# Designing a minibinder for a Mor transcription activator domain-containing protein

Target, from Methylococcaceae: MNPPPLPVQYLPEGLRTIADACGWDVMWKLWDNFAGGRLNVPKKPSDDNPIFLVLNSAESAVFCREFGGEILNIPKADAAKRAVRDQALRAERSAGMEINRLCLKYKLTYRQIQTICREDSPMPNNLSLFD

Starting minibinder: MNMSDKEVQRLLSILMREIQRTRSPQVLRRIGKILIALYIEALDTGDYMMVIKISYLYEKLQEAMAQ

The predicted pose of the binder on its target:
Amino acid sequence: MNPPPLPVQYLPEGLRTIADACGWDVMWKLWDNFAGGRLNVPKKPSDDNPIFLVLNSAESAVFCREFGGEILNIPKADAAKRAVRDQALRAERSAGMEINRLCLKYKLTYRQIQTICREDSPMPNNLSLFD
Amino acid sequence: MNMSDKEVQRLLSILMREIQRTRSPQVLRRIGKILIALYIEALDTGDYMMVIKISYLYEKLQEAMAQ
Repeated sequence: MNPPPLPVQYLPEGLRTIADACGWDVMWKLWDNFAGGRLNVPKKPSDDNPIFLVLNSAESAVFCREFGGEILNIPKADAAKRAVRDQALRAERSAGMEINRLCLKYKLTYRQIQTICREDSPMPNNLSLFD
Repeated sequence: MNMSDKEVQRLLSILMREIQRTRSPQVLRRIGKILIALYIEALDTGDYMMVIKISYLYEKLQEAMAQ
């Protein structure tokens, strides 16, 4: 079995900044709980702010020290997720997986698979691609 | 053995701390094998958020292995 490609970095800059300043656990707790959100970071932790229900007291202190008084947009990272998906899909296509199987696996249309793989040719009539 | 997302997240936190603490090339190589196995599983299940999280740790591992 061929080993898969080594991981490549897709972490959006805003999340990387949090990870570098506050640590891995702070970054991913905020990402898991507030993706797509806008955080108004207070200068001190408080019990009535949902951020501090997610972070422990040491994490909360570091976060407020590094970002207090700032507004942070926590990315949904949909573009990064799509890039990872597309890389995996292209690798499977190059290894010989049929486009109809990729459609079912990735829940994408035949046309979308062709576009991702840059194989934009007319396809045969495939009205039963699913089920 | 199948690990839940919470179990994987806890393991990644442990591995990140060890990447930062250890000076052993052998330990770093072992962490790399664990990260690749988790990476493959996340790809196979379509958990692309987890793939991105693991990729960050792998970058930190490579930095640690360089010095």

The target site combines a proline-rich loop (P3 to P7), a helical surface bearing W24, W28 and W31, and a helical stretch including A80, K81, V84 and R85. Charged R16, D20 and D25 offer polar partners. The binder meets this site with three helices, chiefly the third.

All structures and binding outcomes here are computed predictions, and none is an experimental measurement. Each candidate is compared with the parent sequence, the best design so far. Substitutions always refer to the binder.

## Candidate 1

Problem: What do I36->L in helix 2 and Y48->I in helix 3 do to binding?

Solution: The pair is predicted to weaken binding greatly, leaving no reliable pose. Binder I36 only grazes target L6, whereas Y48 lies against target K81, V84 and R85. Isoleucine may cover those long side chains less well than a flat ring, though neither substitution is tested alone.

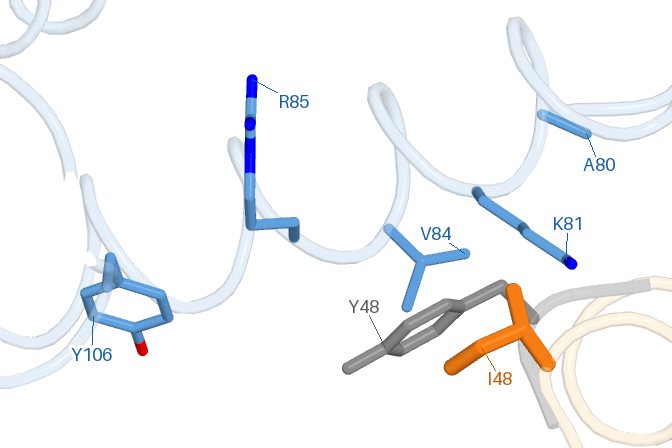
Y48->I beside target K81, V84 and R85, with the old side chain gray, the new one orange and target residues blue. These views use one predicted model apiece and draw its polar contacts as dashes; a bond that most other predictions lack is treated as absent in the text.

## Candidate 2

Problem: How does a candidate with K6->E in helix 1 and A42->S in helix 2 fare?

Solution: It is expected to be a stronger binder and becomes the parent sequence. Neither position touches the target consistently, before or after, so the contacts do not explain the gain.

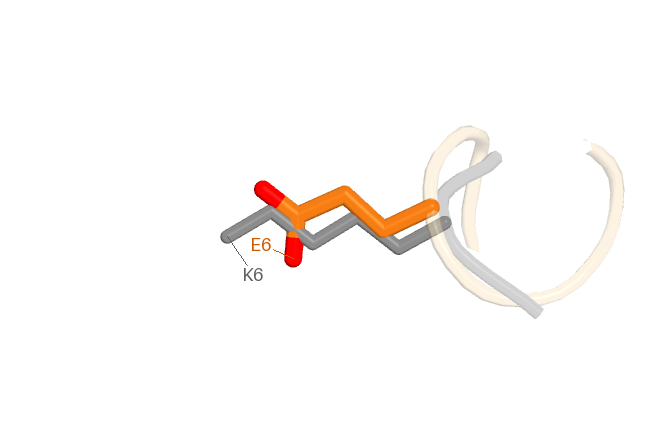
K6->E, with no target residue near enough to draw.

## Candidate 3

Problem: What follows from combining Q9->Y, R17->M, Y48->M and M49->I?

Solution: A much weaker binder is expected, with no dependable placement. In the parent sequence, Q9 rests on target W28, R17 brushes target D25, and M49 meets target W31. The Y48 ring is also removed again, but the cost cannot be divided among these substitutions.

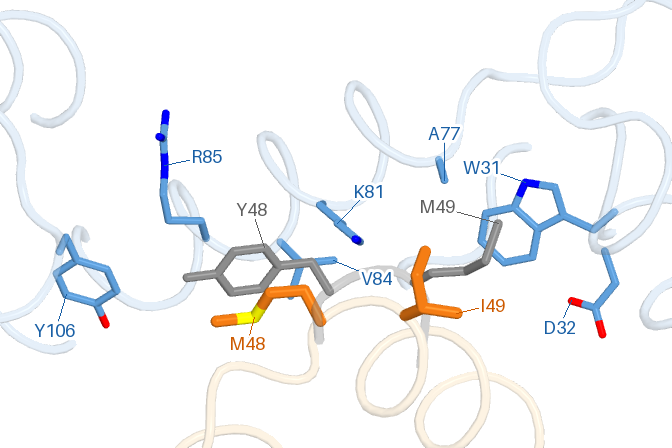
Y48->M and M49->I near target W31, K81, V84 and R85.

## Candidate 4

Problem: What is the effect of Q9->A and S13->D in helix 1?

Solution: Together they are predicted to weaken binding sharply. Alanine loses the glutamine's contact with target W28. Binder S13 hydrogen-bonds to target D25 and W28; the aspartate bonds to target W24 instead and puts negative charge near D25. Repulsion may shift the helix, since binder L12 and M16 both leave W24.

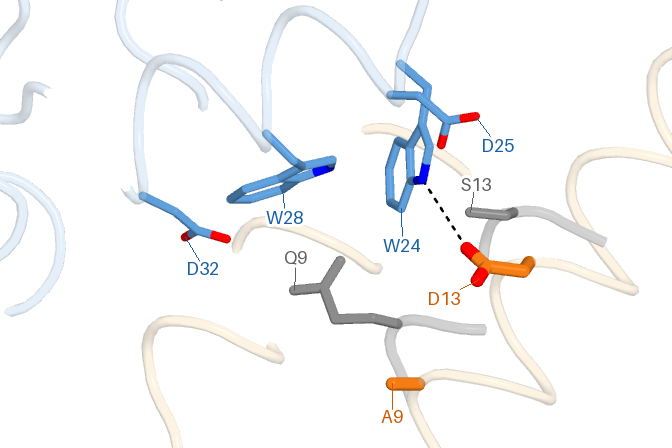
S13->D and Q9->A beside target W24, D25 and W28.

## Candidate 5

Problem: How do R17->Q in helix 1 and I52->W in helix 3 affect binding?

Solution: This candidate is expected to be a far weaker binder, and its pose is uncertain. Binder R17 hardly reaches the target, but I52 nestles among target Y10, L11, W31, A80, K81 and V84. Tryptophan is plausibly too bulky for that pocket, although it is not tried separately.

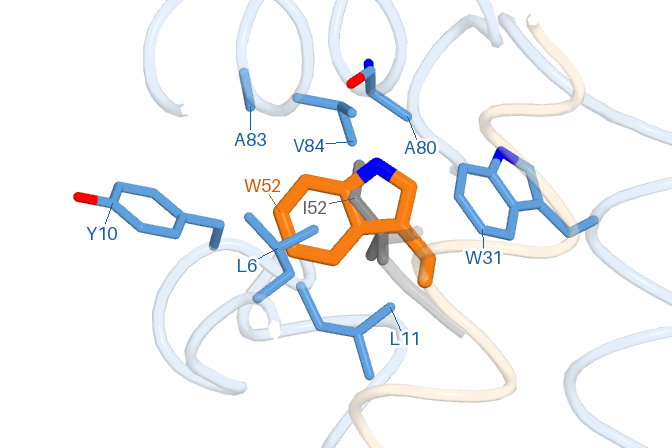
I52->W among target Y10, L11, W31, A80 and V84.

## Candidate 6

Problem: What happens with I40->F in helix 2 and E59->H in helix 3?

Solution: The substitutions are predicted to weaken binding. Phenylalanine trades the isoleucine's contact with target P4 for target M1 and N2. Binder E59 touches target Q9 and forms a salt bridge with target R16, while histidine only skims target V8. Losing that charge pair probably contributes.

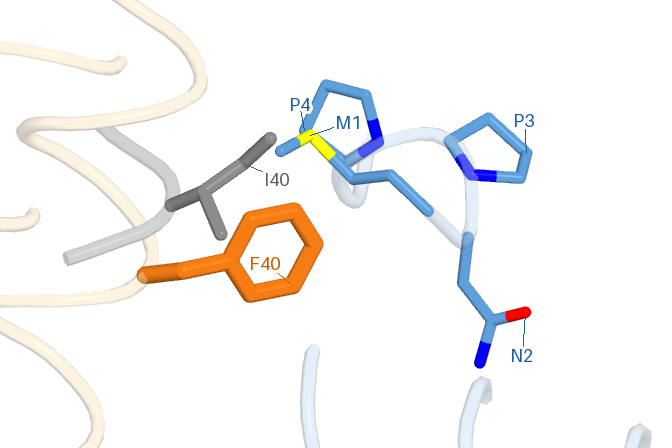
I40->F near target M1, N2, P3 and P4.

## Candidate 7

Problem: What results from Q9->Y, Y39->L, Y48->E and Y56->D?

Solution: The set is predicted to weaken binding severely, and no convincing pose emerges. Besides altering the contact with target W28, it removes rings from target P7 (binder Y39) and target K81, V84 and R85 (binder Y48). Binder Y56 lies on target L11, A19 and W24 and hydrogen-bonds to D20. Aspartate there would offer little nonpolar surface and could repel D20.

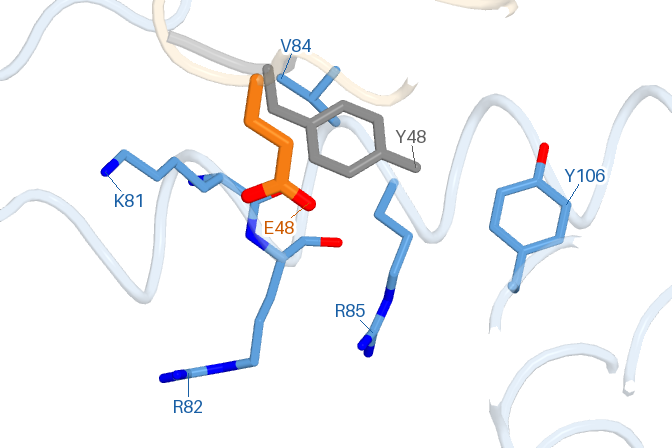
Y48->E near target K81, V84 and R85, with the variant laid onto the earlier design's pose.

## Candidate 8

Problem: How does pairing I36->L with E59->Q turn out?

Solution: The candidate is expected to be a much weaker binder. Leucine gives up the isoleucine's contact with target P7. Glutamine resembles glutamate in size but is neutral, and the salt bridge to target R16 disappears. Alongside candidate 6, this suggests that the charge matters, though both carry another substitution.

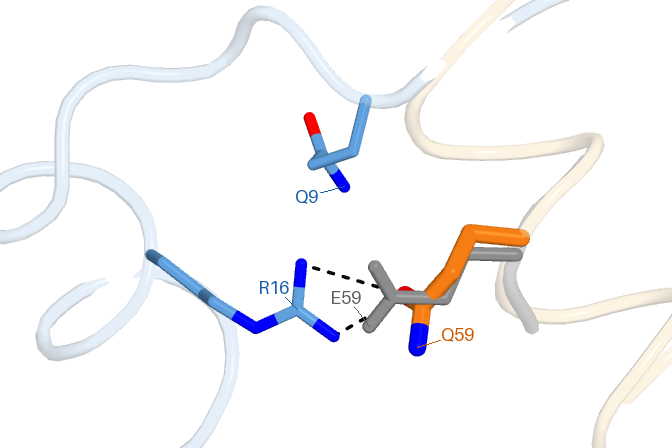
E59->Q beside target Q9 and R16.

## Candidate 9

Problem: What do I40->Y in helix 2 and K53->F in helix 3 bring?

Solution: Predicted binding is essentially unchanged, so the parent sequence stays. Binder K53 touches target W24 and W31 and pairs with target D32. Phenylalanine forfeits that salt bridge but settles among target L11, W24, M27, W28 and W31. Meanwhile, tyrosine keeps only a faint version of the isoleucine's contact with target P4. Gains and losses may cancel.

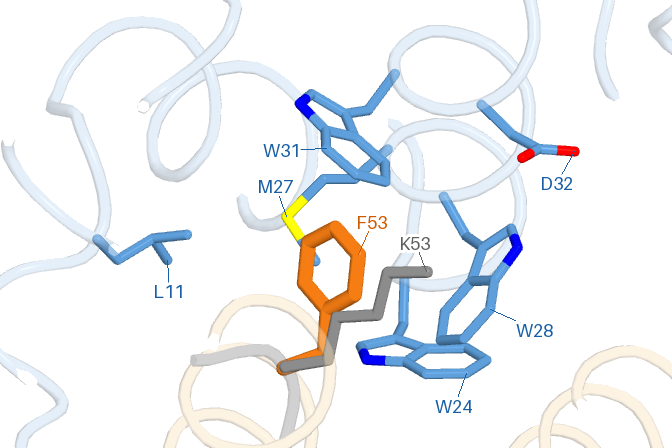
K53->F among target L11, W24, M27, W28, W31 and D32.

## Candidate 10

Problem: What comes of Q9->T, Y48->E, S55->T and E59->D?

Solution: They are predicted to weaken binding greatly, with no trustworthy pose. The substitutions affect the contact with target W28, the hydrogen bond from binder S55 to the target V8 backbone, and the reach of the acid facing target R16. Glutamate at 48 might seem suited to target K81 and R85, but it lacks the ring's broad surface. No single cause is isolated.

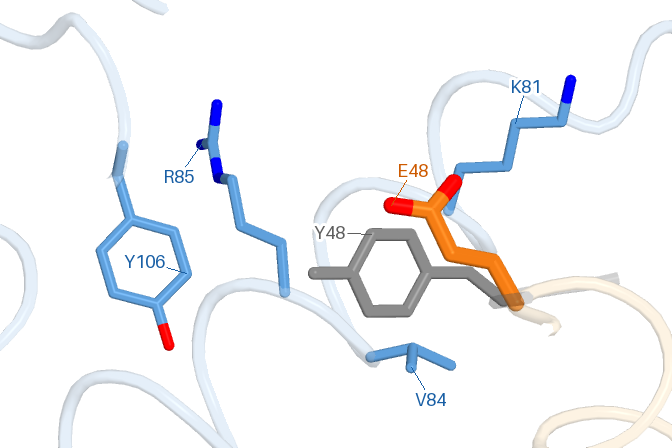
Y48->E near target K81, V84, R85 and Y106.

## Candidate 11

Problem: How does Q9->A combine with K53->F?

Solution: This pair is predicted to strengthen binding, and both substitutions enter the parent sequence. Phenylalanine again exchanges the salt bridge to target D32 for the hydrophobic hollow of target L11, W24, M27, W28 and W31. Alanine keeps contact with target W28 this time. Candidates 4 and 9 each contain one of these substitutions without a gain, so the accompanying substitution appears to matter.

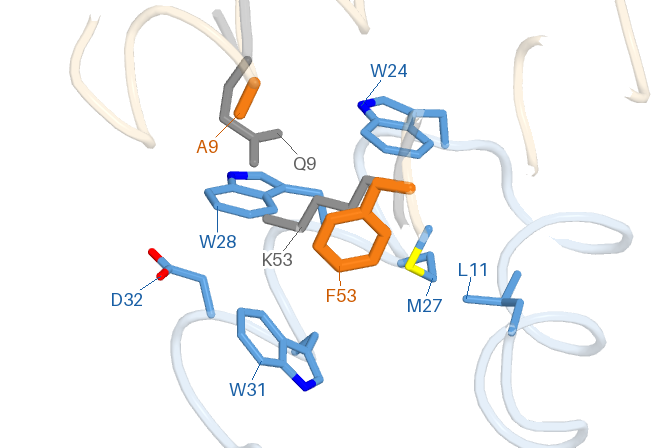
K53->F and Q9->A around target W24, M27, W28 and W31.

## Candidate 12

Problem: What is the outcome of S13->N, I36->W, Y39->M and I40->L?

Solution: A far weaker binder is expected. Asparagine hydrogen-bonds to target W24, abandoning the serine's bond to target D25. In helix 2, tryptophan gains contact with target P3, methionine meets target L6 where tyrosine met P4, and position 40 still has no stable partner. The new contacts apparently fail to compensate for those lost.

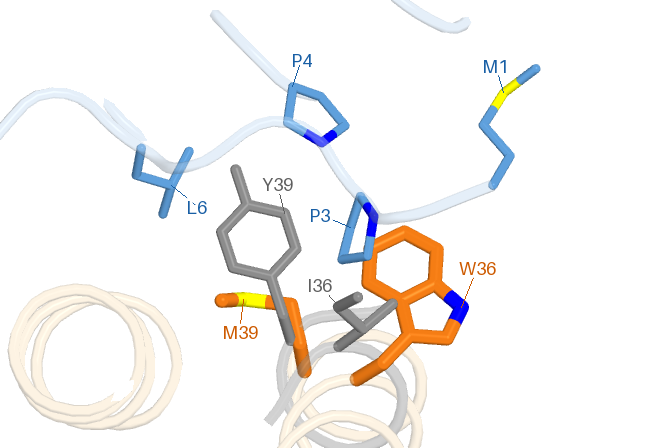
Y39->M and I36->W beside target P3, P4 and L6.

## Candidate 13

Problem: How do S13->D and R17->K in helix 1 change binding?

Solution: They are predicted to weaken binding. In this parent sequence, S13 hydrogen-bonds to target D25 and R17 forms a salt bridge with it. Lysine keeps the charge but loses the contact, while aspartate sits against target W24 and D25. As in candidate 4, placing acid beside acid is a likely cost.

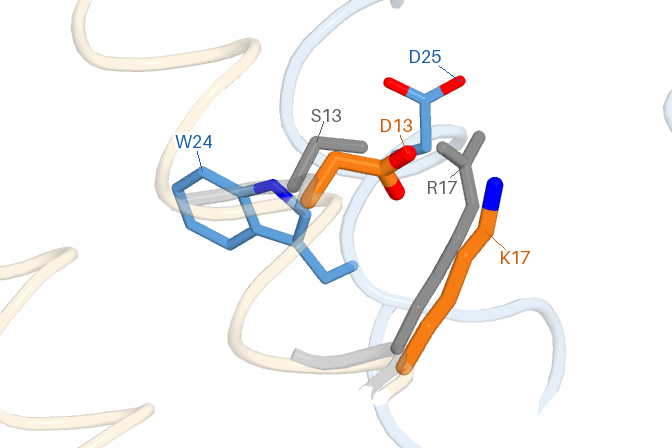
S13->D and R17->K near target W24 and D25.

## Candidate 14

Problem: What do V51->A, L57->P, L61->A and Q62->E do in helix 3?

Solution: The result is expected to be a stronger binder, and all four are carried forward. Direct contacts actually diminish: positions 51 and 57 now only brush target V84 and W24 respectively, 62 loses a faint touch on target L6, and 61 remains uninvolved.

Elsewhere, binder Y39 gains target P5, L43 reaches target A88, and F53 leaves target L11 but gains a backbone hydrogen bond with W24. Smaller side chains may let the binder settle differently. Proline usually strains a helix, and its own contribution is unknown.

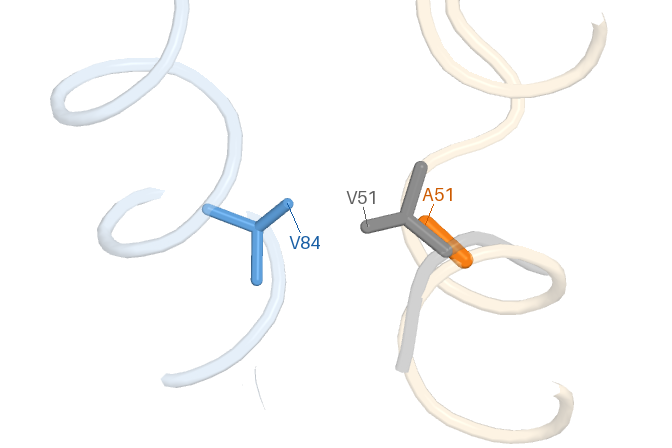
V51->A beside target V84.

## Candidate 15

Problem: How does a candidate carrying Y39->L and Y48->R compare?

Solution: It is expected to be a much weaker binder, without a well-defined pose. Binder Y39 now lies along target P3, P5, L6 and P7 and hydrogen-bonds to the backbone of P4 and P5. Leucine has neither its ring nor its hydroxyl. Arginine at 48 would also bring positive charge toward target K81 and R85, so either substitution could be responsible.

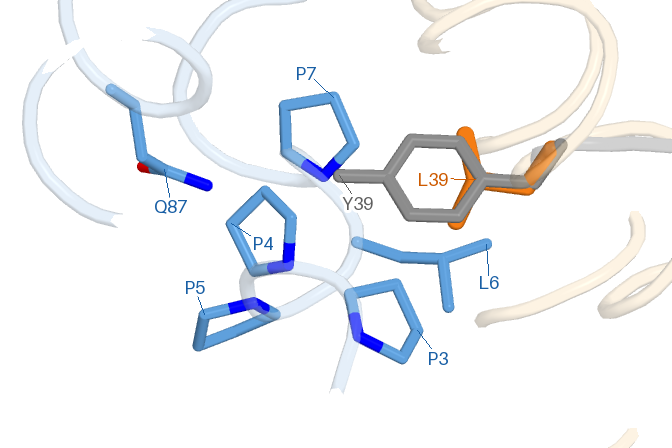
Y39->L along target P3 to P7, with the variant laid onto the earlier design's pose.

## Candidate 16

Problem: What follows from D5->E, A9->R, R17->K and I54->V?

Solution: The combination is predicted to weaken binding. Aspartate at 5 only grazes target W28, and the longer glutamate approaches acidic target D32. Arginine keeps the alanine's contact with W28 but loses target W24 and nears basic target K29. These like-charge pairings plausibly hurt. Position 17 stays out of contact, and 54 loses a light touch on target L6.

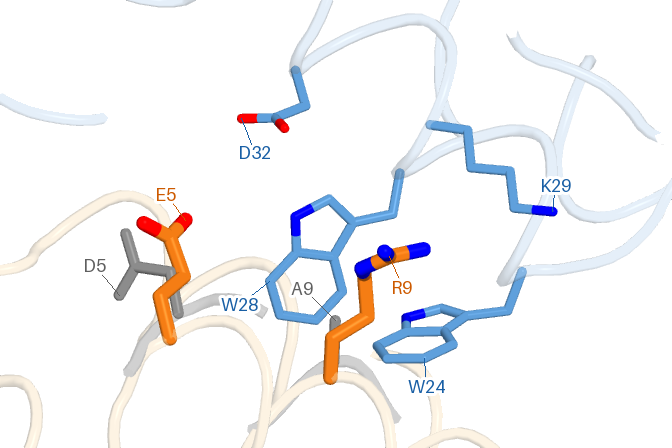
A9->R and D5->E near target W24, W28, K29 and D32.

## Candidate 17

Problem: What is the effect of L43->Y in helix 2 and Y48->L in helix 3?

Solution: They are predicted to weaken binding drastically, leaving the pose unresolved. Binder L43 fits against target P4 and A88, where tyrosine may be too large. Leucine at 48 stays hydrophobic but may not span target K81, V84 and R85 as the ring does.

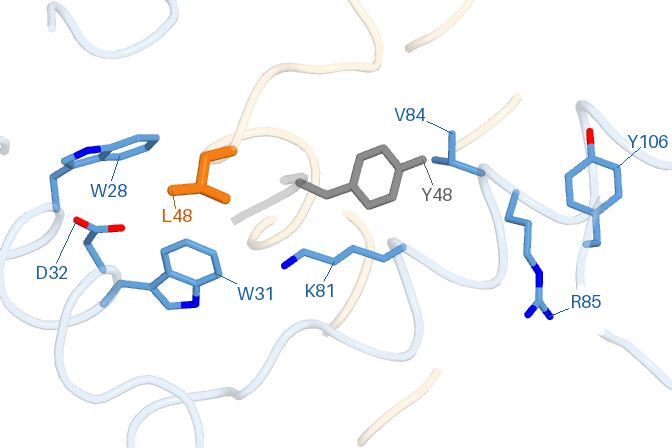
Y48->L near target K81, V84, R85 and Y106.

## The resulting design

Candidate 14 is the best overall: MNMSDEEVARLLSILMREIQRTRSPQVLRRIGKILIALYIESLDTGDYMMAIFISYPYEKAEEAMAQ

It carries K6->E, Q9->A, A42->S, V51->A, K53->F, L57->P, L61->A and Q62->E. It is expected to be a far stronger binder than the starting design, and its interface is modelled with confidence.

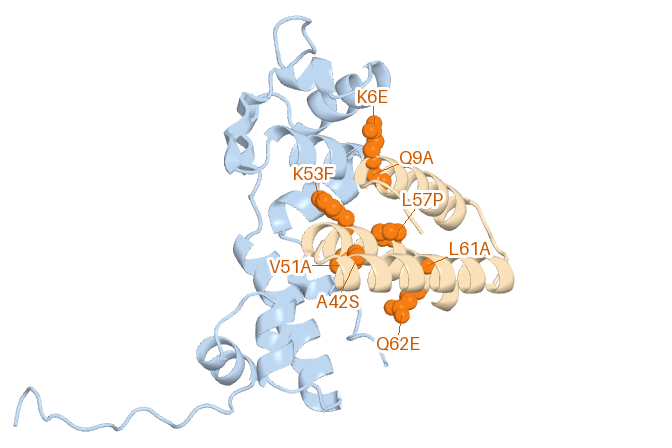
The final complex, with the target pale blue, the binder pale orange and side chains that differ from the start as orange spheres.

## What this target wants from a binder

The predictions favor a mostly hydrophobic helix 3, although no substitution is tested alone. Tyrosine at 48 covers target K81, V84 and R85, and every candidate replacing it loses a reliable pose. Isoleucine at 52 fits between target Y10, L11, A80 and V84, while methionine at 49 meets target W31, A77 and K81. Phenylalanine at 53 suits the target's tryptophan cluster, with a gain seen alongside alanine at 9. Tyrosine at 56 combines nonpolar packing with a hydrogen bond to target D20.

Around this core, the predictions favor tyrosine at 39 along the target's proline-rich loop and leucine at 43 against target P4 and A88. Serine at 13 hydrogen-bonds to target D25, and salt bridges join glutamate at 59 to target R16 and lysine at 60 to target D20.

They argue against removing the interface tyrosines, crowding position 52 or neutralizing position 59. They also disfavor like charges: an acid at 13 near target D25, a longer acid at 5 near target D32, or arginine at 9 near target K29.